The target is a DEAD/DEAH box helicase family protein from Streptomyces.

Target sequence: MAVKLRDHQIEAVDAIVRGFDIPPGGIPFNGLRGQVHAACGTGKTIIAAASAKRLVPKGRILVLVPTLDLLAQTVKAWHDAGHKGPAVAVCSLQDDPELWNLKVRSTTNPVQLALWHGTGPVTIYATYASLPVLAEAFEGAYGQKLDPVDLACVDEAHRTSGSMGKAWADIHDQTVIPAYRRLYLTATPR

Starting binder: MKRSRASRELIGEIEDGDHRIYALRDEEGKIMLLLFSTGPEPPKEEFVRRFYREFRRRYRRRR

Predicted complex (target, then binder):
Amino acid sequence: MAVKLRDHQIEAVDAIVRGFDIPPGGIPFNGLRGQVHAACGTGKTIIAAASAKRLVPKGRILVLVPTLDLLAQTVKAWHDAGHKGPAVAVCSLQDDPELWNLKVRSTTNPVQLALWHGTGPVTIYATYASLPVLAEAFEGAYGQKLDPVDLACVDEAHRTSGSMGKAWADIHDQTVIPAYRRLYLTATPR
Amino acid sequence: MKRSRASRELIGEIEDGDHRIYALRDEEGKIMLLLFSTGPEPPKEEFVRRFYREFRRRYRRRR
């Protein structure tokens, strides 16, 4: 089943793909960074999933969301948008019916994450609270390490600025969360 | 500020140093901003807010 994009969503995806073009000097050490500022109801999640399909047709994607409710919804939305390859959830959910139906395993163990998906194509869905698990997995232990991602998507980025400041700083940090491209989804400014 | 050609939904493009900014309209006519940079930090909110107001002012009266 394919999700049909609205006209403004198609234009946004085209602009995002173009905005992430590799500059003449190559991808900088800190990666390429992008932000989408759009009103509620614009379909930012669908825009991100469609952009990821074009930017990373076969590769490694990280999707960060602020809550467990949004994680389950996001997994479903990305699956419907065509992300039907290997996937894993980094979160405290156990036996969630939606994740089970979509064949998405969950874990909070960084070594297990690296054993399952250290290399190769994967979509990793995680809550912001799981950033320490991700950081540990990317750092590696016991000969198991999570390879860098081609694209990291940070959904609802405007919701994390206050109480999650230190954990939020880690998502920007290439040495903690290595990503060639980062895409932030946030509300329009006031 | 670099002048840009608008596409069907793209209403503006600005290139300023390490930043590229695209402006689009959603189906309700509201402005959507897409910002791209090579720095390790996201652009400051004040910076984004300034460009958002500029595009709203520039294109408010199109009907």
């Amino acid at each position: 089943m394919a999700v049909k994009l609205r006209d403004h969503q198609i234009e946004a995806v085209d602009a995002i793909v173009r905005g992430f073009d590799i500059p003449p000097g190559g991808i900088p050490f800190n990666g390429l960074r992008g932000q989408v500022h759009a009103a509620c109801g614009t379909g930012k999640t669908i825009i991100a999933a469609a952009s990821a399909k074009r930017l990373v047709p076969k590769g490694r994607i990280l999707v960060l969301v602020p809550t467990l409710d949004l994680l389950a919804q996001t997994v479903k939305a990305w699956h419907d948008a065509g992300h039907k390859g290997p996937a894993v959830a980094v979160c405290s959910l156990q036996d969630d019916p939606e994740l089970w139906n979509l064949k998405v395993r969950s874990t909070t163990n960084p070594v297990q994450l690296a054993l399952w998906h250290g290399t190769g194509p994967v979509t990793i869905y995680a809550t912001y609270a799981s950033l320490p698990v991700l950081a540990e997995a990317f750092e590696g232990a016991y000969g198991q390490k999570l390879d860098p991602v081609d694209l990291a998507c940070v959904d609802e980025a405007h919701r994390t600025s206050g109480s999650m400041g230190k954990a939020w700083a880690d998502i920007h940090d290439q040495t903690v969360i290595p990503a060639y491209r980062r895409l932030y989804l946030t509300a329009t400014p006031r | 500020m670099k002048r840009s050609r608008a596409s069907r939904e793209l209403i503006g493009e600005i290139e300023d140093g390490d930043h590229r900014i695209y402006a689009l309209r959603d189906e309700e006519g509201k402005i959507m901003l897409l910002l791209f940079s090579t720095g390790p930090e996201p652009p400051k909110e004040e910076f984004v807010r300034r460009f958002y107001r500029e595009f709203r002012r520039r294109y408010r009266r199109r009907r």

All structures here were modeled, so every effect on binding is a prediction rather than a measurement.

The first design was F36I/S37Q/T38Y/Y52W. Binder F36 had rested against target I16, G19, F20 and G34, and S37 had made a backbone hydrogen bond with R33. T38 had touched P28, and Y52 had touched T188 and P189. It would seem that these swaps left predicted affinity far lower. No reliable pose emerged. Losing the ring at 36 may have emptied a hydrophobic patch, though no swap could be blamed individually.

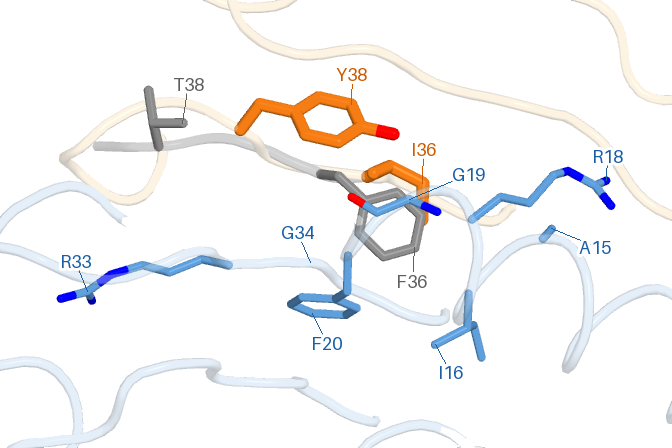
F36I and T38Y near target I16, G19, F20 and R33, with old side chains gray, new ones orange and target residues blue. Throughout, dashed lines are the polar contacts of just the one model drawn; some don't hold up in repeat predictions, and the text doesn't count them.

Next came L24W/E27D/F36H/P43S. Besides F36, this replaced L24, which lay against target E11 and A12, E27, which formed a salt bridge with R6, and P43, which touched Q35. The thing to know about this set is that it weakened the modeled interaction. Its placement was uncertain, but a shorter aspartate might have struggled to reach R6, and histidine was a polar substitute for phenylalanine.

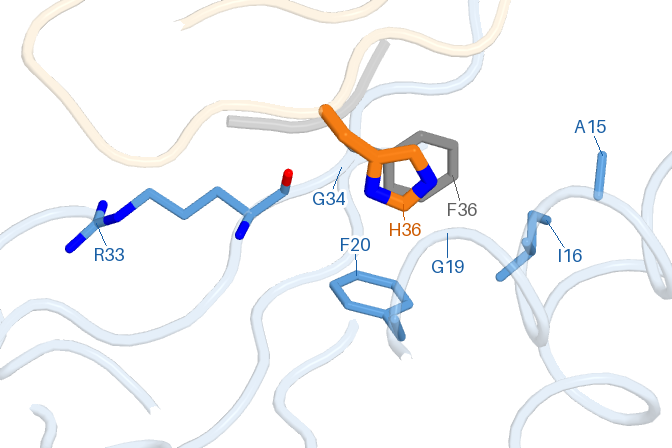
F36H beside target I16, G19, F20 and G34.

In L33H/L34V/G39W/P40D, binder L33 had paired its backbone with target H37, and L34 had covered A15, I16 and V36. G39 had grazed R33, while P40 had hydrogen-bonded to it and touched N30. Given these swaps, the variant was expected to fall far short of the running best, still the starting binder. The model could not place it convincingly, perhaps because both the pairing strand and the following loop were disturbed.

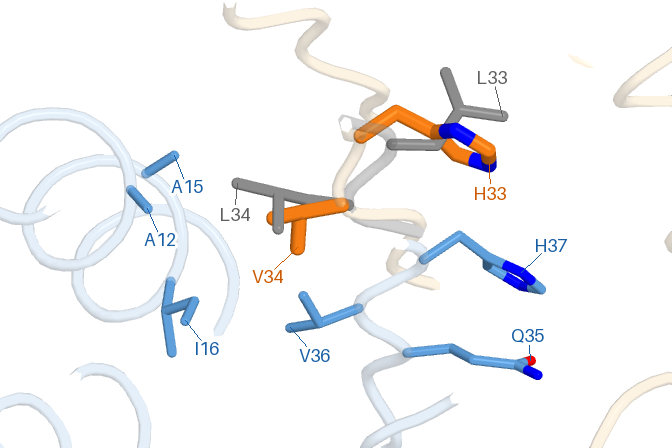
L34V and L33H with target A15, I16, V36 and H37.

R8Y/R20W/L33A/L35Q revisited L33. Binder R8 had lacked a steady contact, R20 had brushed target R18 and G19, and L35 had paired with the Q35 backbone while leaning on Q35 and H37. On this prediction, the swaps would make binding much weaker. Again no pose was dependable. Removing two leucines may have destabilized the binder's strand.

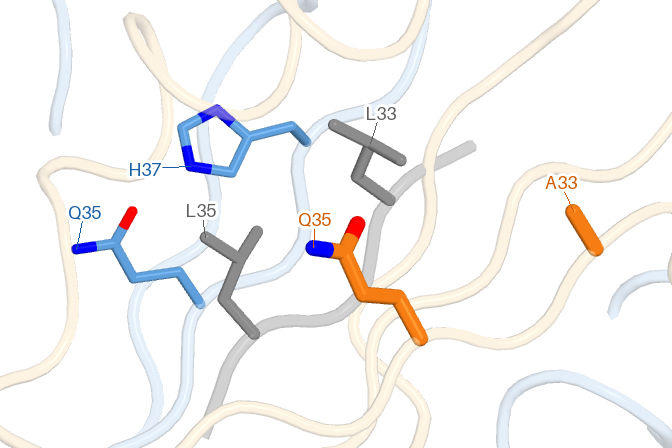
L35Q and L33A near target Q35 and H37, with the variant laid onto the earlier design's pose.

D26N/E27A/K30D/Y52M changed binder D26, which touched target H8, and K30, which barely reached A39, along with E27 and Y52. It would seem that the combination left computed affinity lower. Without a trustworthy pose the cause was unclear, although alanine could not have kept E27's salt bridge to R6.

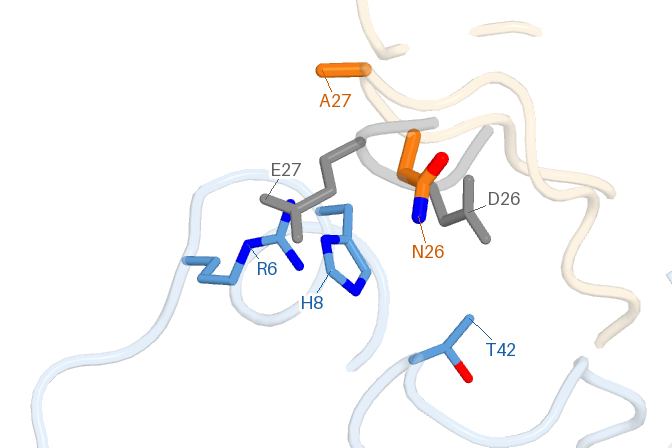
D26N and E27A near target R6, H8 and T42.

L33E/F36A/G39I/V48A returned to L33, F36 and G39, and included binder V48, which sat against target H37. The thing to know about these swaps is that they greatly weakened the predicted interaction. No clear binding arrangement appeared. Trimming two hydrophobic contacts to alanine and putting a charge in the pairing strand were plausible causes.

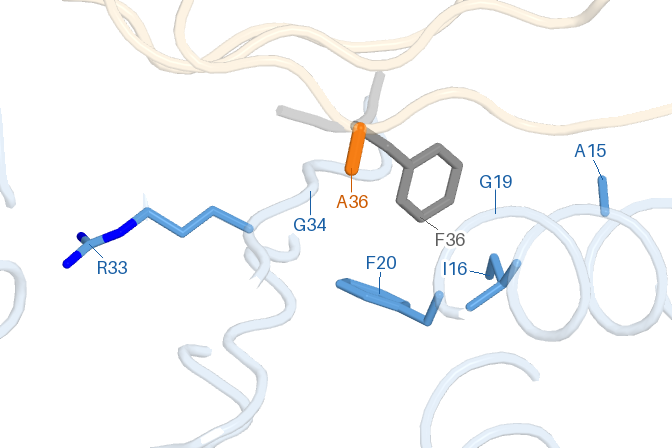
F36A facing target I16, G19, F20 and G34.

L35V stood alone, replacing the leucine that paired with target Q35 and leaned on Q35 and H37. Given this swap, the variant was expected to surpass the running best by a wide margin, and it took over. V35 kept only the backbone bond. Elsewhere, binder R20 engaged target G19 and D26 reached T42, while S7 lost its hydrogen bond to E11. Valine branches at its beta carbon and favors strands, so it probably helped by steadying the paired backbone.

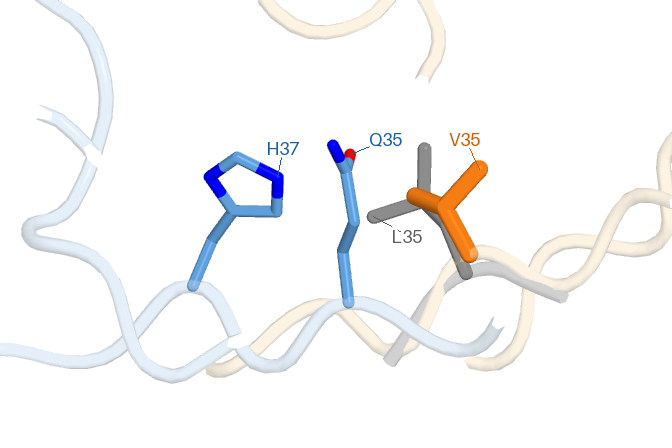
L35V beside target Q35 and H37.

V35Y/T38E/G39S/P42V was built on that design. Binder V35 had paired with target Q35, T38 had touched P28, G39 had made a backbone bond to R33, and P42 had rested on H172 and Y184. On this prediction, the swaps would make binding far weaker. Y35 kept the pairing and added contact with Q35, and E38 still met P28, but S39 and V42 only skimmed their partners. Losing the beta branch or loosening the loop could each have contributed.

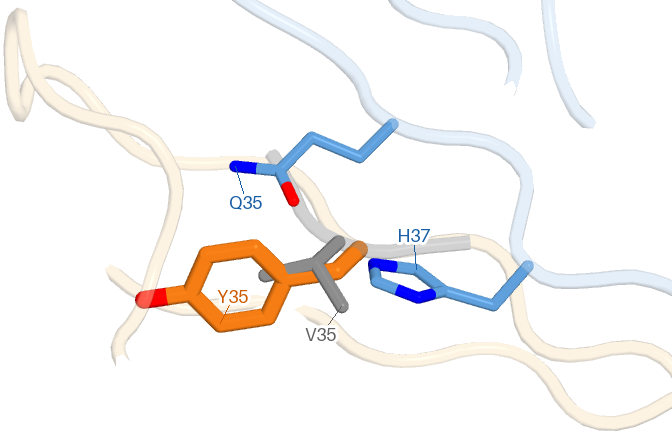
V35Y beside target Q35 and H37.

In L10F/L24D/S37G/R49Y, binder L10 had grazed target A15 and R18, L24 had covered A12, and S37 had paired with R33. R49 had lain along P189 and R190, bonding to the R190 backbone. It would seem that these swaps left predicted affinity much lower. G37 and Y49 preserved those contacts, while F10 found no steady partner. D24 brought a negative charge close to target E11, so repulsion was a likely contributor, perhaps with glycine making the strand more flexible.

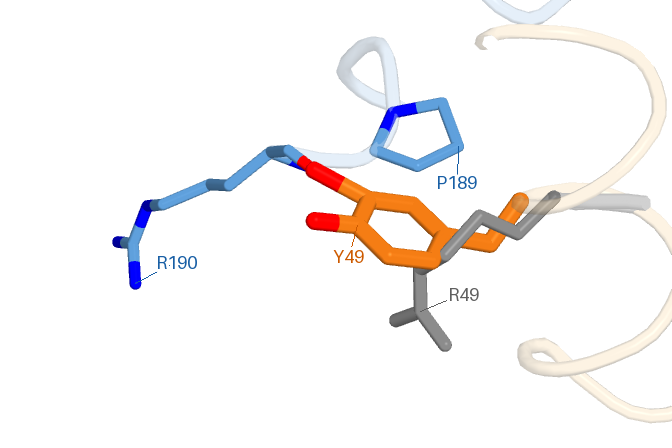
R49Y against target P189 and R190.

I31V shortened a binder strand residue that scarcely touched target H37 and T188. The thing to know about this swap is that it left the modeled interaction essentially alone, and it was not kept. Valine stayed just as peripheral, so the missing methyl group probably mattered little.

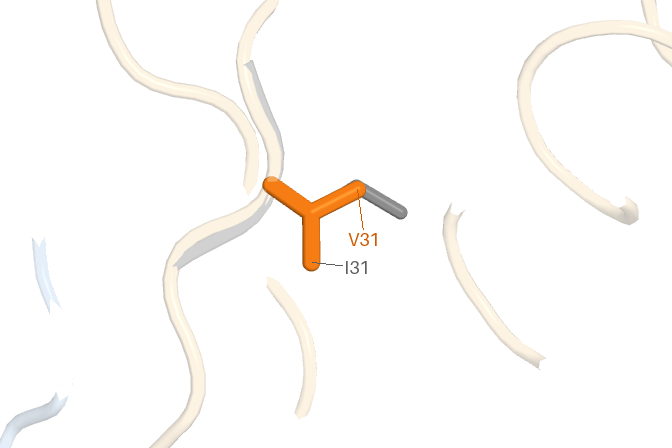
I31V, with no target residue close enough to be drawn.

P42F/E45P replaced the binder proline on target H172 and Y184 and a helix glutamate that brushed P189 and R190. Given this pair, the variant was expected to fall short of the running best. F42 kept both partners and added Q35, while P45 had no steady contact. Binder D26 left target T42, T38 left P28, and R49 lost its bond to R190. The larger ring may have shifted the binder, though the swaps were not separated.

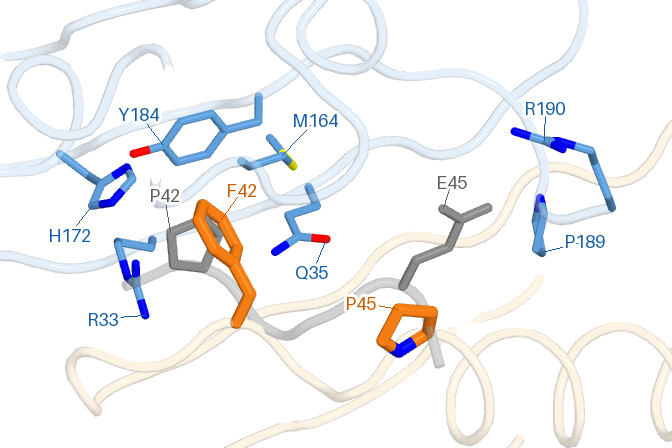
P42F and E45P with target Q35, H172, Y184, P189 and R190.

The next design was Y22F/A23G/G39E/E45P. Binder Y22 had lain over target A15, R18 and G19, A23 had made no steady contact, G39 had bonded to R33, and E45 had grazed P189 and R190. On this prediction, the swaps would make binding stronger, and all four were carried forward. F22 retained the tyrosine's partners, E39 barely met R33, and G23 and P45 made no lasting contact. Binder E9 gained contact with target H8 and the like-charged D7. These contacts did not explain the gain, but carrying P45 here cast more suspicion on P42F in the previous design.

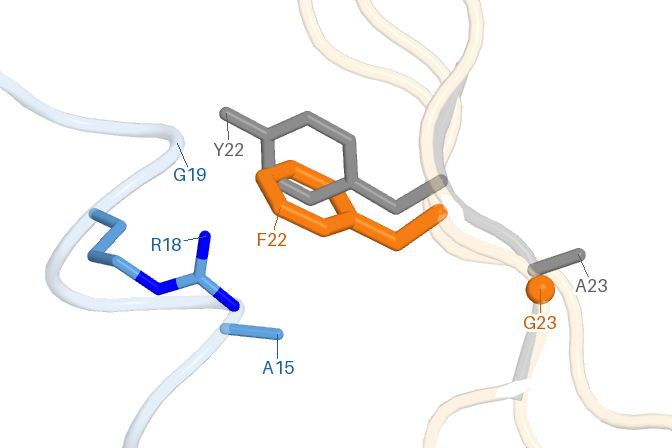
Y22F and A23G near target A15, R18 and G19.

L10Q/L33F altered binder L10, which now touched target E11, and L33, the backbone partner of H37. It would seem that the pair left computed affinity far lower. Q10 lost its hold, and binder E9 withdrew from D7 and H8. F33 kept the pairing and added contact with H37 and P189. The ring may have crowded the strand, or the loop may have needed its leucine.

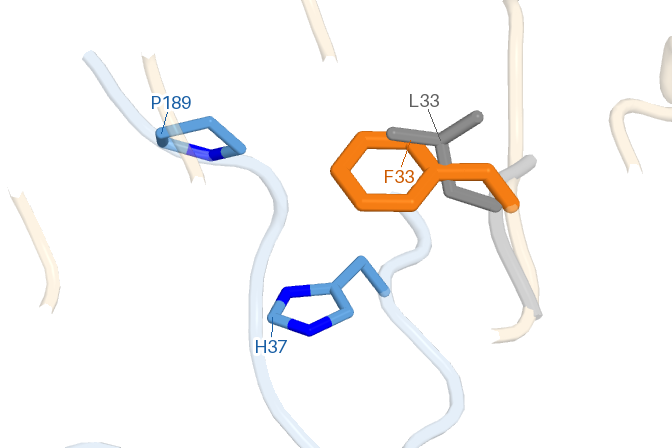
L33F against target H37 and P189.

In E9R/Y52M, binder E9 had touched target D7, H8 and E11, placing its charge near the acidic D7, and Y52 had rested on P189. The thing to know about these swaps is that they strengthened the predicted interaction, giving a new running best. R9 lay against H8 and E11, both it and L10 made backbone bonds to E11, and M52 settled on H37 and T188. Relief of charge repulsion was a plausible reason. Methionine may also have fitted better, but it had appeared in an earlier losing design and was never tested alone.

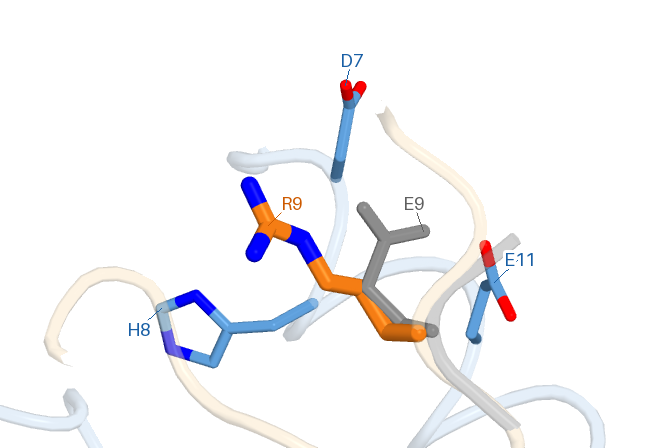
E9R near target D7, H8 and E11.

V35I enlarged the binder valine paired with target Q35. Given this swap, the variant was expected to roughly equal the running best, which stayed in place. I35 kept the backbone bond and added side-chain contact with Q35. Isoleucine is also beta-branched, supporting the inference that strand preference mattered more here than extra contact.

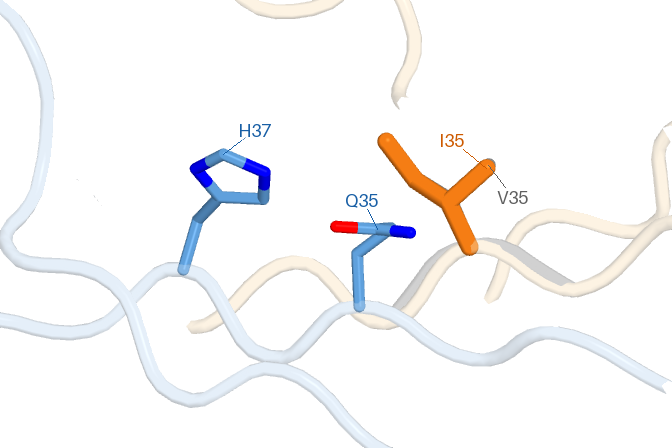
V35I beside target Q35 and H37.

S7R/P40T changed binder S7, which barely reached target E11, and P40, whose backbone bonded to R33. On this prediction, the swaps would make binding about the same, and neither was kept. R7 found no steady partner, while T40 traded the bond for contact with N30 and R33, possibly an even exchange.

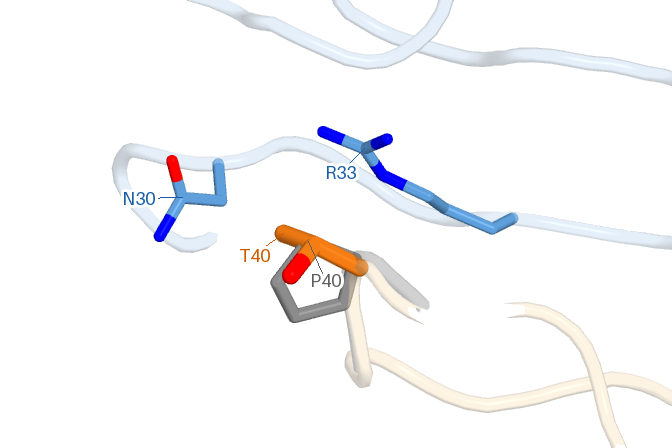
P40T near target N30 and R33.

The best design overall was the one reached with E9R/Y52M. It carried E9R/Y22F/A23G/L35V/G39E/E45P/Y52M, had a confidently modeled interface, and was predicted to bind far better than the starting binder.

Final binder: MKRSRASRRLIGEIEDGDHRIFGLRDEEGKIMLLVFSTEPEPPKPEFVRRFMREFRRRYRRRR

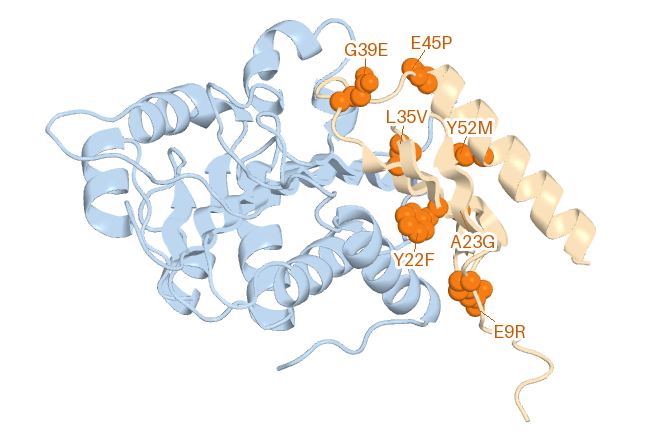
The final complex, with the target pale blue, the binder pale orange and side chains that differ from the start as orange spheres.

The predictions favored a binder strand whose positions 33, 35 and 37 paired through the backbone with target H37, Q35 and R33. The clearest side-chain preference was for valine or isoleucine at 35. Around that strand, the favored design kept hydrophobic residues against the target: F36 on I16, G19 and F20, L34 on V36, F22 on A15 and G19, L24 on A12, and V48 and M52 by H37. At the edges, it held E27 against target R6, R9 beside the acidic D7 and E11, and R49 on P189 and R190.

The predictions argued against acidic side chains near target D7 and E11, and against replacing binder L33, F36 or P42, although all of that evidence came from combined swaps. Extra contact alone was a poor guide, since larger side chains at 33, 35 and 42 touched more of the target in designs with no predicted gain.